A protein surface that mixes charged and nonpolar side chains sets a binder two tasks at once: covering the nonpolar groups, and compensating any polar group that it takes out of water. The site considered here, on an iron-sulfur cluster biosynthesis family protein from Scopulibacillus, presents such a mixture across helix, strand and loop.

Target sequence: MDIKFTNKAKEIIKGKLKENTASGFLKLIYDTVGCGCVNDGVIHLAYVSEIEPDDIRVDTNEWPVYIQAQFEIYYNEEMTIDYLDKYQCFQLKSPNQIMNPRMKWVKS

The binder is a 118-residue nanobody (VHH), which starts as: QVQLQESGGGLVQAGGSLRLSCAASGYSISNLDMGWYRQAPGKEREFVAAISTDGNAGYADSVKGRFTISRDNAKNTVYLQMNSLKPEDTAVYYCAAEDPYREDSEYWGQGTQVTVSS

The predicted pose of the binder on its target:
């Protein structure tokens, strides 16, 4: 699995990290809340205070990103995290598809 | 194919307000990101405002605090409320739509003229 941040996404995340005083981790969270079907989950980009023991660490072109092992199959082998100024949100995409065109930032 | 029809343009004095409408047909805007762009004579078309399918809105710095984009999915219509208008807001305003899951999907209206006199 390979994850890259665009220059714009790096800039935005650096700004968000400067606003935090606590140490934490970047994590892609497959969120199934609001639907009863696991296949209809929504991916969020989160800054979390702790990770689970079986979370998968993915090295990137900037920060490590963690993913939930149980949801690994919902991710592609190659992914890019971008930021869209006109919608003020992130985007998760692969070479062949847009996985989440409007990906929220969540602080926990 | 979605087709877009702008209305509500016209002549207004500086400091005034206008509300632009963009009526869509042929496809539901509930699945589309919608936006407003403008082009003044001799200039490139520039971004004004956009609103996602989820209702998240973004604005160009030059219009933040003065313009508000909104959508009414039941009426298949997008609006641009323009307050505190300035002469530099004079342009043809275009409604645009795109499918968030398809990078090359852009649809454009024919534009409506907004003229702000001093």
């Amino acid at each position: 699995m390979d994850i890259k941040f665009t220059n714009k996404a790096k800039e935005i995340i650096k700004g968000k990290l400067k606003e935090n005083t606590a140490s934490g981790f970047l994590k892609l969270i497959y969120d199934t809340v609001g639907c009863g079907c696991v296949n209809d989950g929504v991916i969020h980009l989160a800054y979390v205070s702790e990770i689970e023991p079986d979370d998968i660490r993915v090295d990137t072109n900037e920060w490590p990103v963690y993913i939930q092992a149980q949801f690994e199959i919902y991710y592609n082998e190659e992914m890019t995290i971008d930021y869209l100024d006109k919608y003020q949100c992130f985007q998760l995409k692969s070479p062949n598809q847009i996985m989440n065109p409007r990906m929220k930032w969540v602080k926990s | 194919q979605v087709q877009l029809q702008e209305s509500g343009g016209g002549l207004v004095q500086a400091g005034g307000s206008l509300r632009l409408s963009c009526a869509a047909s042929g496809y539901s805007i509930s699945n589309l990101d919608m936006g407003w762009y403008r082009q003044a004579p001799g200039k490139e078309r520039e971004f004004v405002a956009a609103i996602s399918t989820d209702g998240n809105a973004g604005y160009a710095d030059s219009v933040k605090g003065r313009f508000t984009i909104s959508r009414d999915n039941a009426k298949n219509t997008v609006y641009l409320q323009m307050n505190s208008l300035k002469p530099e807001d004079t342009a043809v305003y275009y409604c645009a739509a795109e499918d968030p899951y398809r990078e090359d999907s852009e649809y454009w209206g024919q534009g409506t003229q907004v003229t702000v006199s001093s």

Residues are numbered sequentially along each chain, not by an antibody scheme. All structures and outcomes described here are computed predictions, and none comes from an experiment. Each variant is built on the best design so far, the incumbent, and compared with it.

## Variant 1: A57T

The predicted effect of A57T, in the binder's CDR2, is neutral. Neither the starting design nor this variant can be placed reliably on the target, so there are no contacts to interpret. The starting design remains the incumbent.

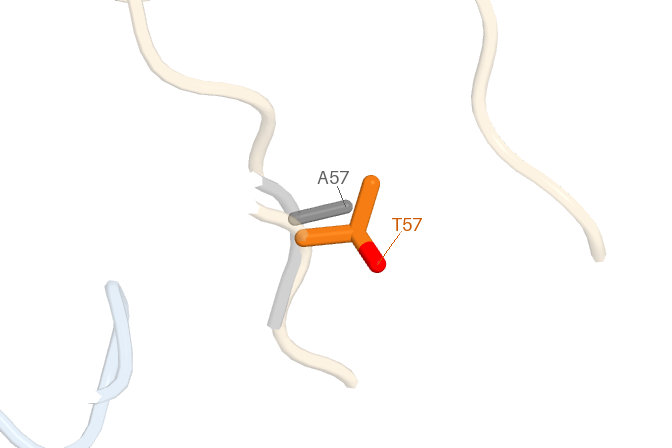
A57T has no target residue near enough to draw; close-ups show old side chains in gray, new ones in orange and target residues in blue. Only one of the repeated predictions is pictured each time, with dashes for its possible hydrogen bonds; the text counts only contacts that most of the models share.

## Variant 2: S52N+R102K

Combining S52N in CDR2 with R102K in the binder's CDR3 has a negative predicted effect. The binding geometry is still uncertain, so contacts offer no explanation, and the loss cannot be assigned to either swap. Both are dropped.

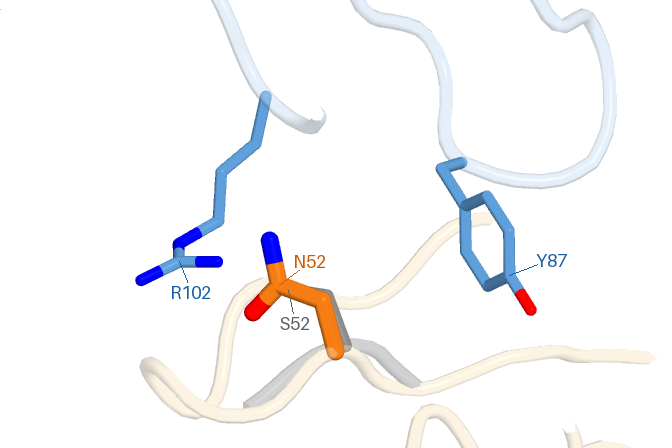
S52N is shown with target Tyr87 and Arg102.

## Variant 3: T53Y

For T53Y, in CDR2, the predicted effect is positive. The binder now takes up a defined position, with Tyr53 resting against target Pro101 and Arg102. An aromatic ring offers a broad face to both a proline ring and an arginine side chain, which probably gives the loop a foothold that threonine cannot. This variant becomes the incumbent.

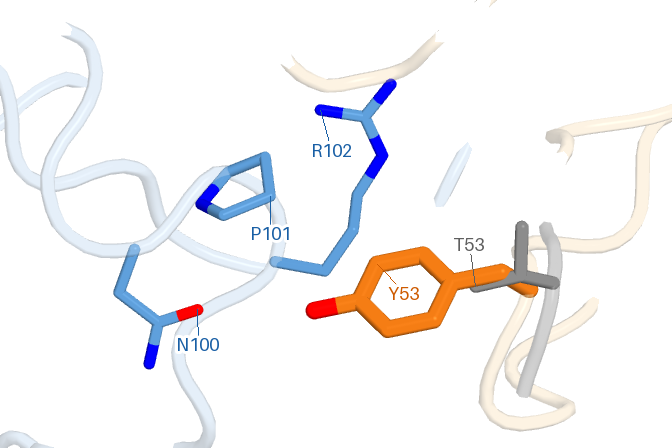
T53Y is shown with target Asn100, Pro101 and Arg102.

## Variant 4: D54I

The neighboring swap D54I has a strongly positive predicted effect. Asp54 only grazes target Arg102, whereas Ile54 lies against Arg102 and Lys104. Binder Asn56 also gains a hydrogen bond to the backbone of target Gln88 and contact with Cys89. Arginine and lysine carry their charges on long hydrocarbon stems, and isoleucine plausibly covers these while helping to seat CDR2. D54I is carried forward.

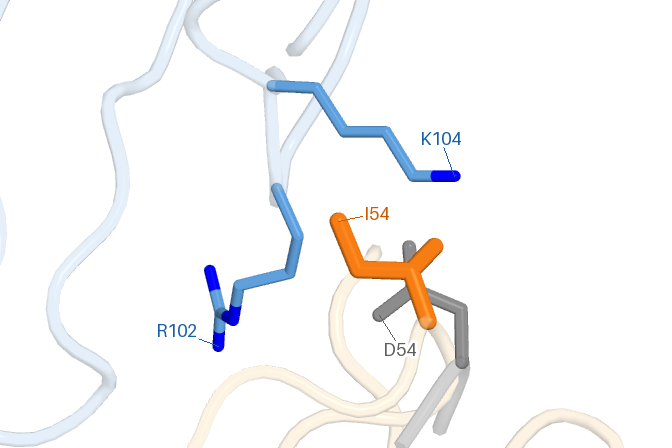
D54I appears beside target Arg102 and Lys104.

## Variant 5: G58S

With G58S, in CDR2, the predicted effect is negative. Gly58 sits lightly against target Asp85, Lys86 and Gln88. Serine hydrogen-bonds to the Lys86 backbone and presses on Gln88, but binder Asn56 loses its packing with target Cys89. The added side chain may displace the loop enough to outweigh its own contacts.

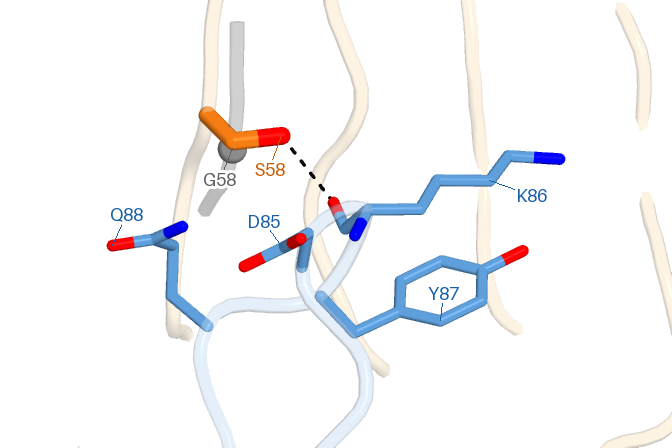
G58S is drawn with target Asp85, Lys86, Tyr87 and Gln88.

## Variant 6: S52G

S52G is negative in its predicted effect. Binder Ser52 fits against target Tyr87 and Arg102, while glycine keeps only a faint contact with Tyr87. Removing even this small side chain probably leaves a gap, and may also loosen the CDR2 backbone.

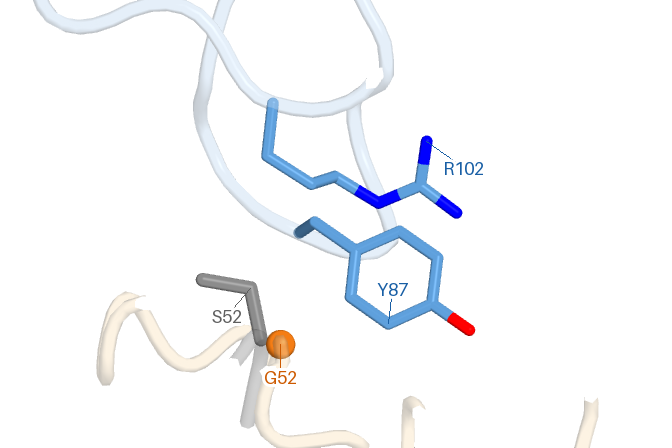
S52G is shown with target Tyr87 and Arg102.

## Variant 7: Y53L

A negative predicted effect follows from Y53L. Leucine still meets target Arg102 but gives up Pro101, and binder Tyr101 no longer rests on target Ile98. Hydrophobicity alone seems insufficient here: the flat ring apparently spans the target's proline and arginine better than leucine or threonine does.

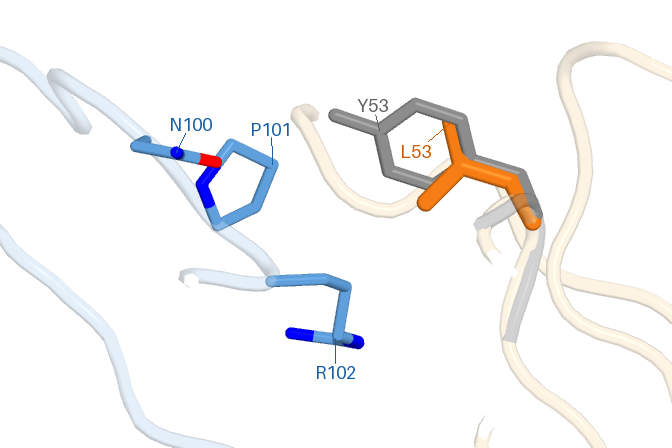
Y53L appears with target Asn100, Pro101 and Arg102.

## Variant 8: I54E

The predicted effect of I54E is strongly negative. Glutamate merely skims target Arg102 and Lys104, where isoleucine fits closely. Binder Asn56 loses its hold on target Gln88 and Cys89, and binder Glu103 replaces Tyr101 against target Ile98. Both acids tried at position 54 fare far worse than isoleucine, suggesting that nonpolar contact matters more here than opposite charge.

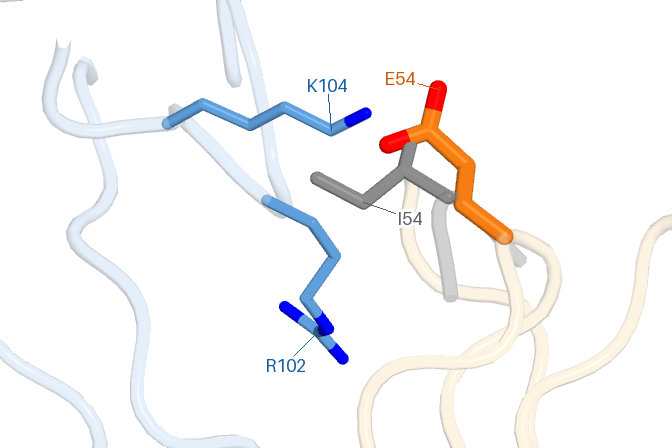
I54E is shown beside target Arg102 and Lys104.

## Variant 9: Y101N

In CDR3, Y101N gives a negative predicted effect. Binder Tyr101 covers target Ile98 and Pro101, whereas asparagine only just reaches Pro101. A short polar amide is probably a poor substitute for a ring on this nonpolar patch.

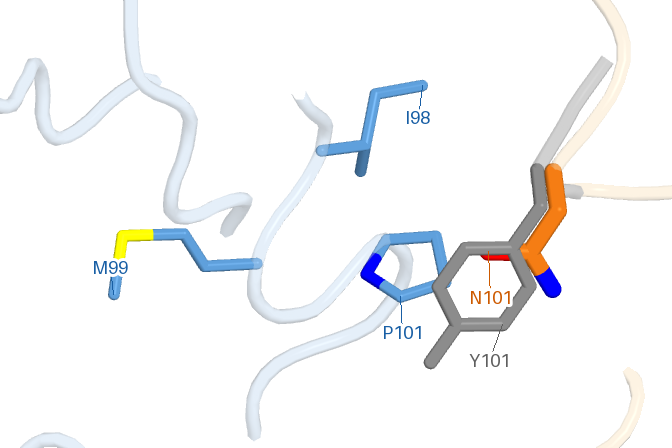
Y101N is drawn with target Ile98, Met99 and Pro101.

## Variant 10: G58A

G58A has a negative predicted effect. Alanine makes firmer contact with target Gln88 than glycine does, but binder Asn56 again loses its packing with target Cys89. The parallel with serine suggests that the difficulty lies in having a side chain at all, through crowding or reduced backbone freedom.

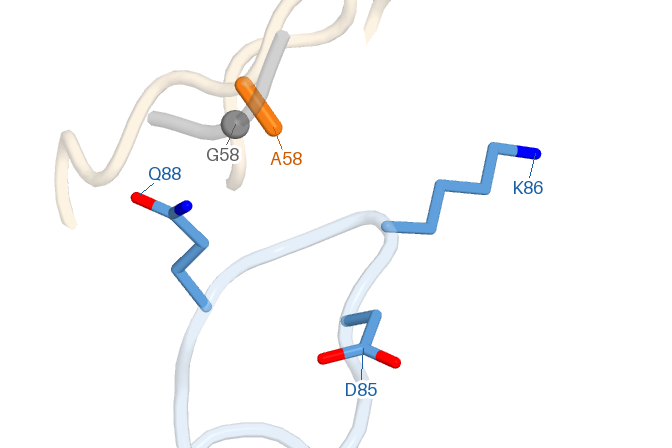
G58A appears with target Asp85, Lys86 and Gln88.

## Variant 11: A57I

For A57I the predicted effect is negative. Like alanine, isoleucine only brushes target Lys86, Tyr87 and Gln88. Meanwhile, binder Ile54 loses its packing with target Lys104, and binder Asn56 its hydrogen bond to target Gln88. The extra bulk appears to disturb its neighbors without contributing anything itself.

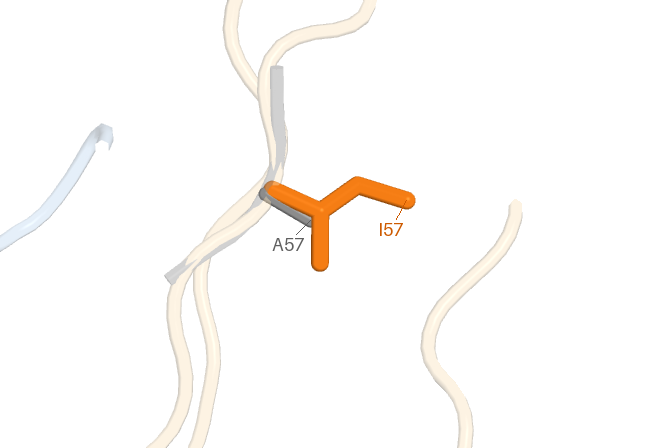
A57I is shown with no target residue near enough to draw.

## Variant 12: D33P

D33P, in CDR1, has a strongly negative predicted effect. Asp33 lies against target Tyr87 and forms a salt bridge with target Arg102; with proline, the binder can no longer be placed reliably. Proline both removes the charge and restricts the backbone, and either change could be responsible.

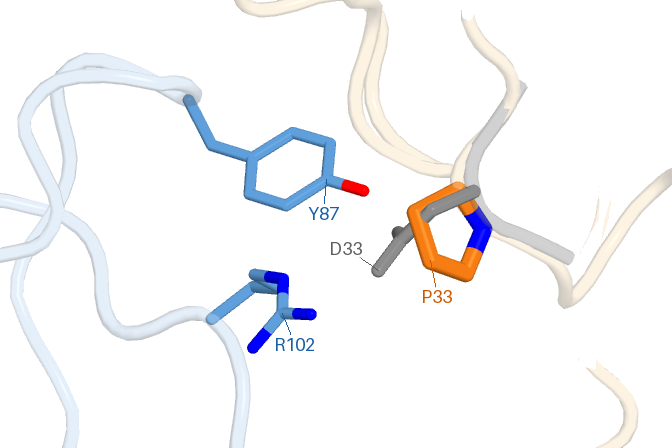
D33P, overlaid on the incumbent's pose, is shown with target Tyr87 and Arg102.

## Variant 13: I51V

The CDR2 swap I51V is neutral in its predicted effect. Isoleucine and valine each make only marginal contact with target Tyr87, so trimming one carbon probably changes little at the interface. The incumbent keeps Ile51.

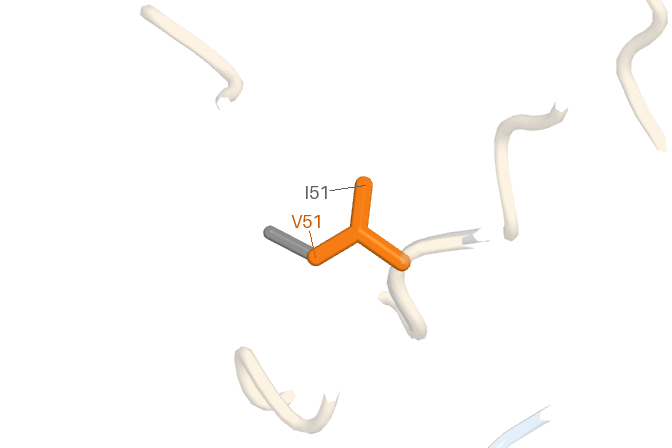
I51V is shown without target residues, none being close enough to draw.

## Variant 14: I54G+N56I

Together, I54G+N56I produce a strongly negative predicted effect. In the incumbent, Ile54 engages target Arg102 and Lys104, and Asn56 engages target Gln88 and Cys89. The variant has no dependable binding geometry. It removes a nonpolar side chain at one position and a hydrogen-bonding amide at the other, and their shares of the loss cannot be separated.

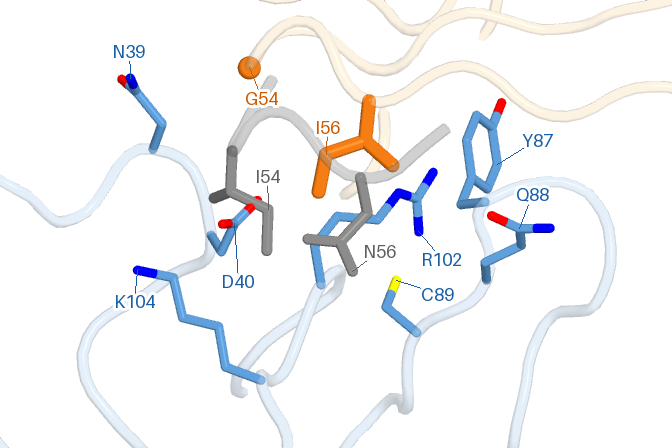
I54G+N56I is drawn with target Asn39, Asp40, Tyr87, Gln88, Cys89, Arg102 and Lys104.

## Variant 15: G58W

With G58W, the predicted effect is strongly negative. Glycine's light contact with target Asp85, Lys86 and Gln88 gives way to a complex with no well-defined arrangement. Taken with the milder losses for alanine and serine, this suggests that there is too little room here for a side chain, least of all an indole.

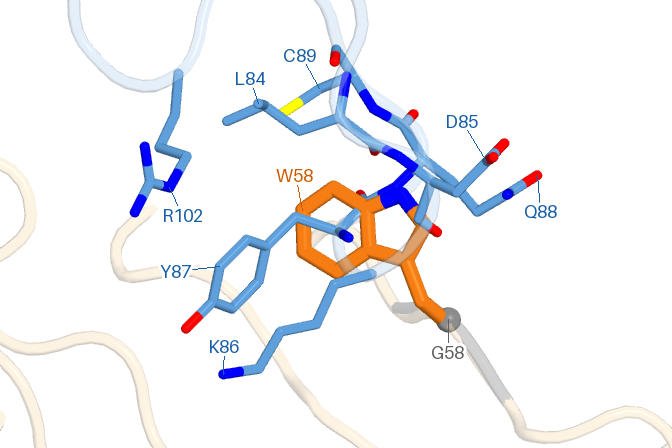
G58W, overlaid on the incumbent's pose, appears with target Leu84 through Cys89 and Arg102.

## Variant 16: E103F

E103F, in CDR3, carries a negative predicted effect. Phenylalanine settles against target Ile98, which Glu103 scarcely reaches, but binder Tyr101 loses its own packing there. The two rings may compete for the same surface, so that one contact comes at the expense of another.

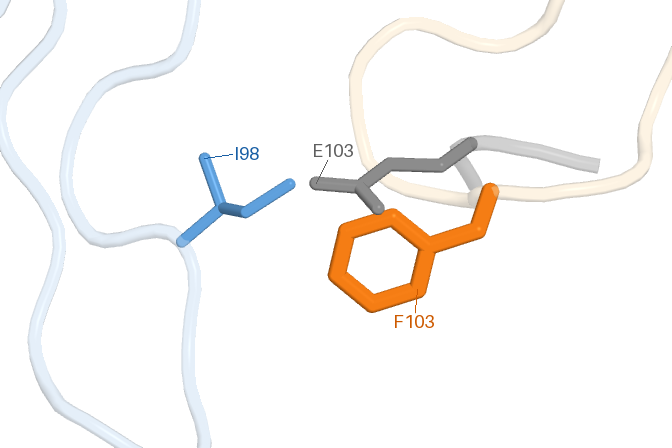
E103F is shown beside target Ile98.

## Variant 17: E103L

The predicted effect of E103L is negative. Glutamate's slight contact with target Ile98 disappears, leucine finds no lasting partner, and binder Asn56 loses its packing with target Cys89. The local contacts do not explain that change in CDR2, though both hydrophobic swaps suggest that position 103 is better left polar.

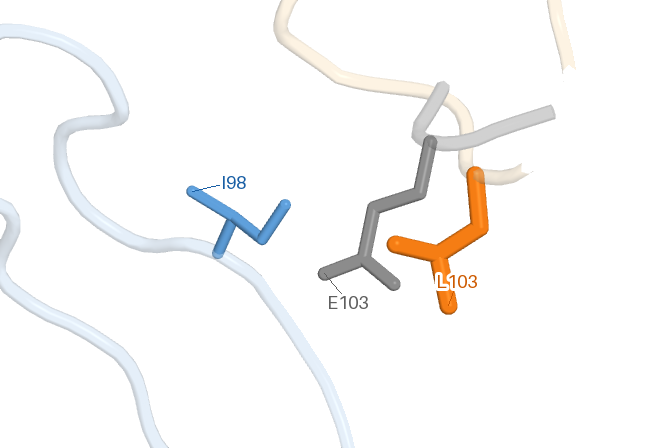
E103L is drawn with target Ile98.

## Variant 18: M34H+Y101W

M34H+Y101W, spanning CDR1 and CDR3, has a positive predicted effect. Trp101 keeps tyrosine's contacts with target Ile98 and Pro101 and extends to Met99. His34 lightly meets target Tyr87, whereas Met34 has no persistent target contact, and binder Glu98 gains packing with Tyr87 too. Wider coverage by the indole is a plausible explanation, but neither swap is tested alone. Both are kept.

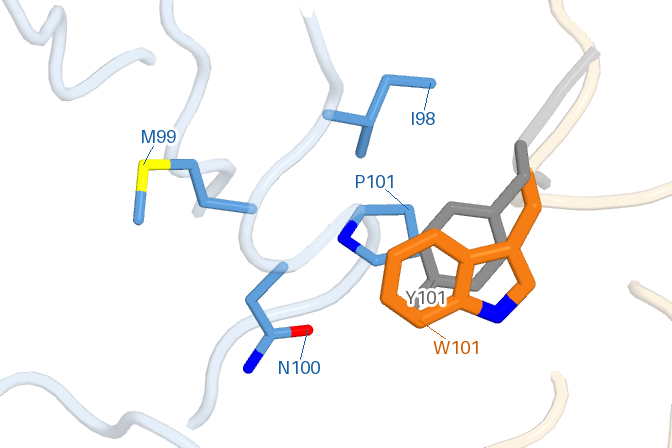
Y101W is shown with target Ile98, Met99, Asn100 and Pro101.

## The resulting design

The best design overall is M34H+T53Y+D54I+Y101W. Relative to the start, the predicted effect is strongly positive, although the modelled interface carries only moderate confidence.

Final sequence: QVQLQESGGGLVQAGGSLRLSCAASGYSISNLDHGWYRQAPGKEREFVAAISYIGNAGYADSVKGRFTISRDNAKNTVYLQMNSLKPEDTAVYYCAAEDPWREDSEYWGQGTQVTVSS

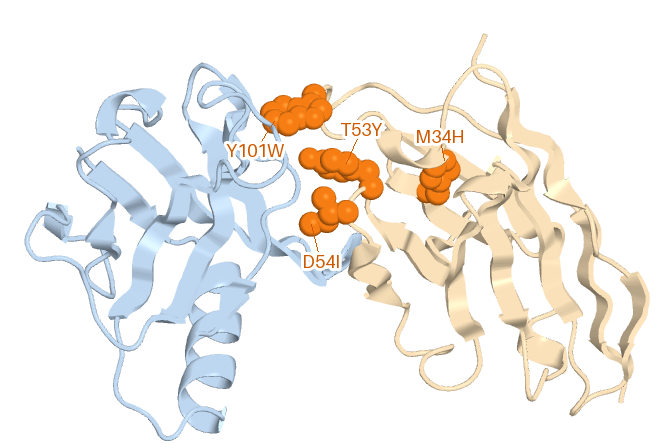
The whole complex shows the target in pale blue and the binder in pale orange, with side chains that differ from the start as orange spheres.

## What the target favors

The predictions favor surrounding target Arg102 with complementary chemistry. Binder Asp33 and Glu98 supply salt bridges, while small Ser52, aromatic Tyr53, aliphatic Ile54 and Pro100 fit against it. The target's nonpolar Ile98, Met99 and Pro101 appear to suit a large aromatic at binder position 101.

Target Lys86 is held in the model by a salt bridge from binder Glu98, a hydrogen bond from framework Tyr37, and packing from Phe47 and Ala50. Target Tyr87 hydrogen-bonds to binder Glu98 and also meets Asp33, Ala50 and Ser52. The predictions further favor keeping binder Asn56 for the target's Gln88 backbone and Cys89, and binder Glu103, which pairs with target Lys93 in the final model.

In the binder, they disfavor an acid at 54, proline at 33, glycine at 52, loss of the ring at 53 or 101, bulk at 57, hydrophobic residues at 103 and every tested replacement of Gly58. Above all, they disfavor swaps that add a local contact while unsettling those already made by CDR2 and CDR3.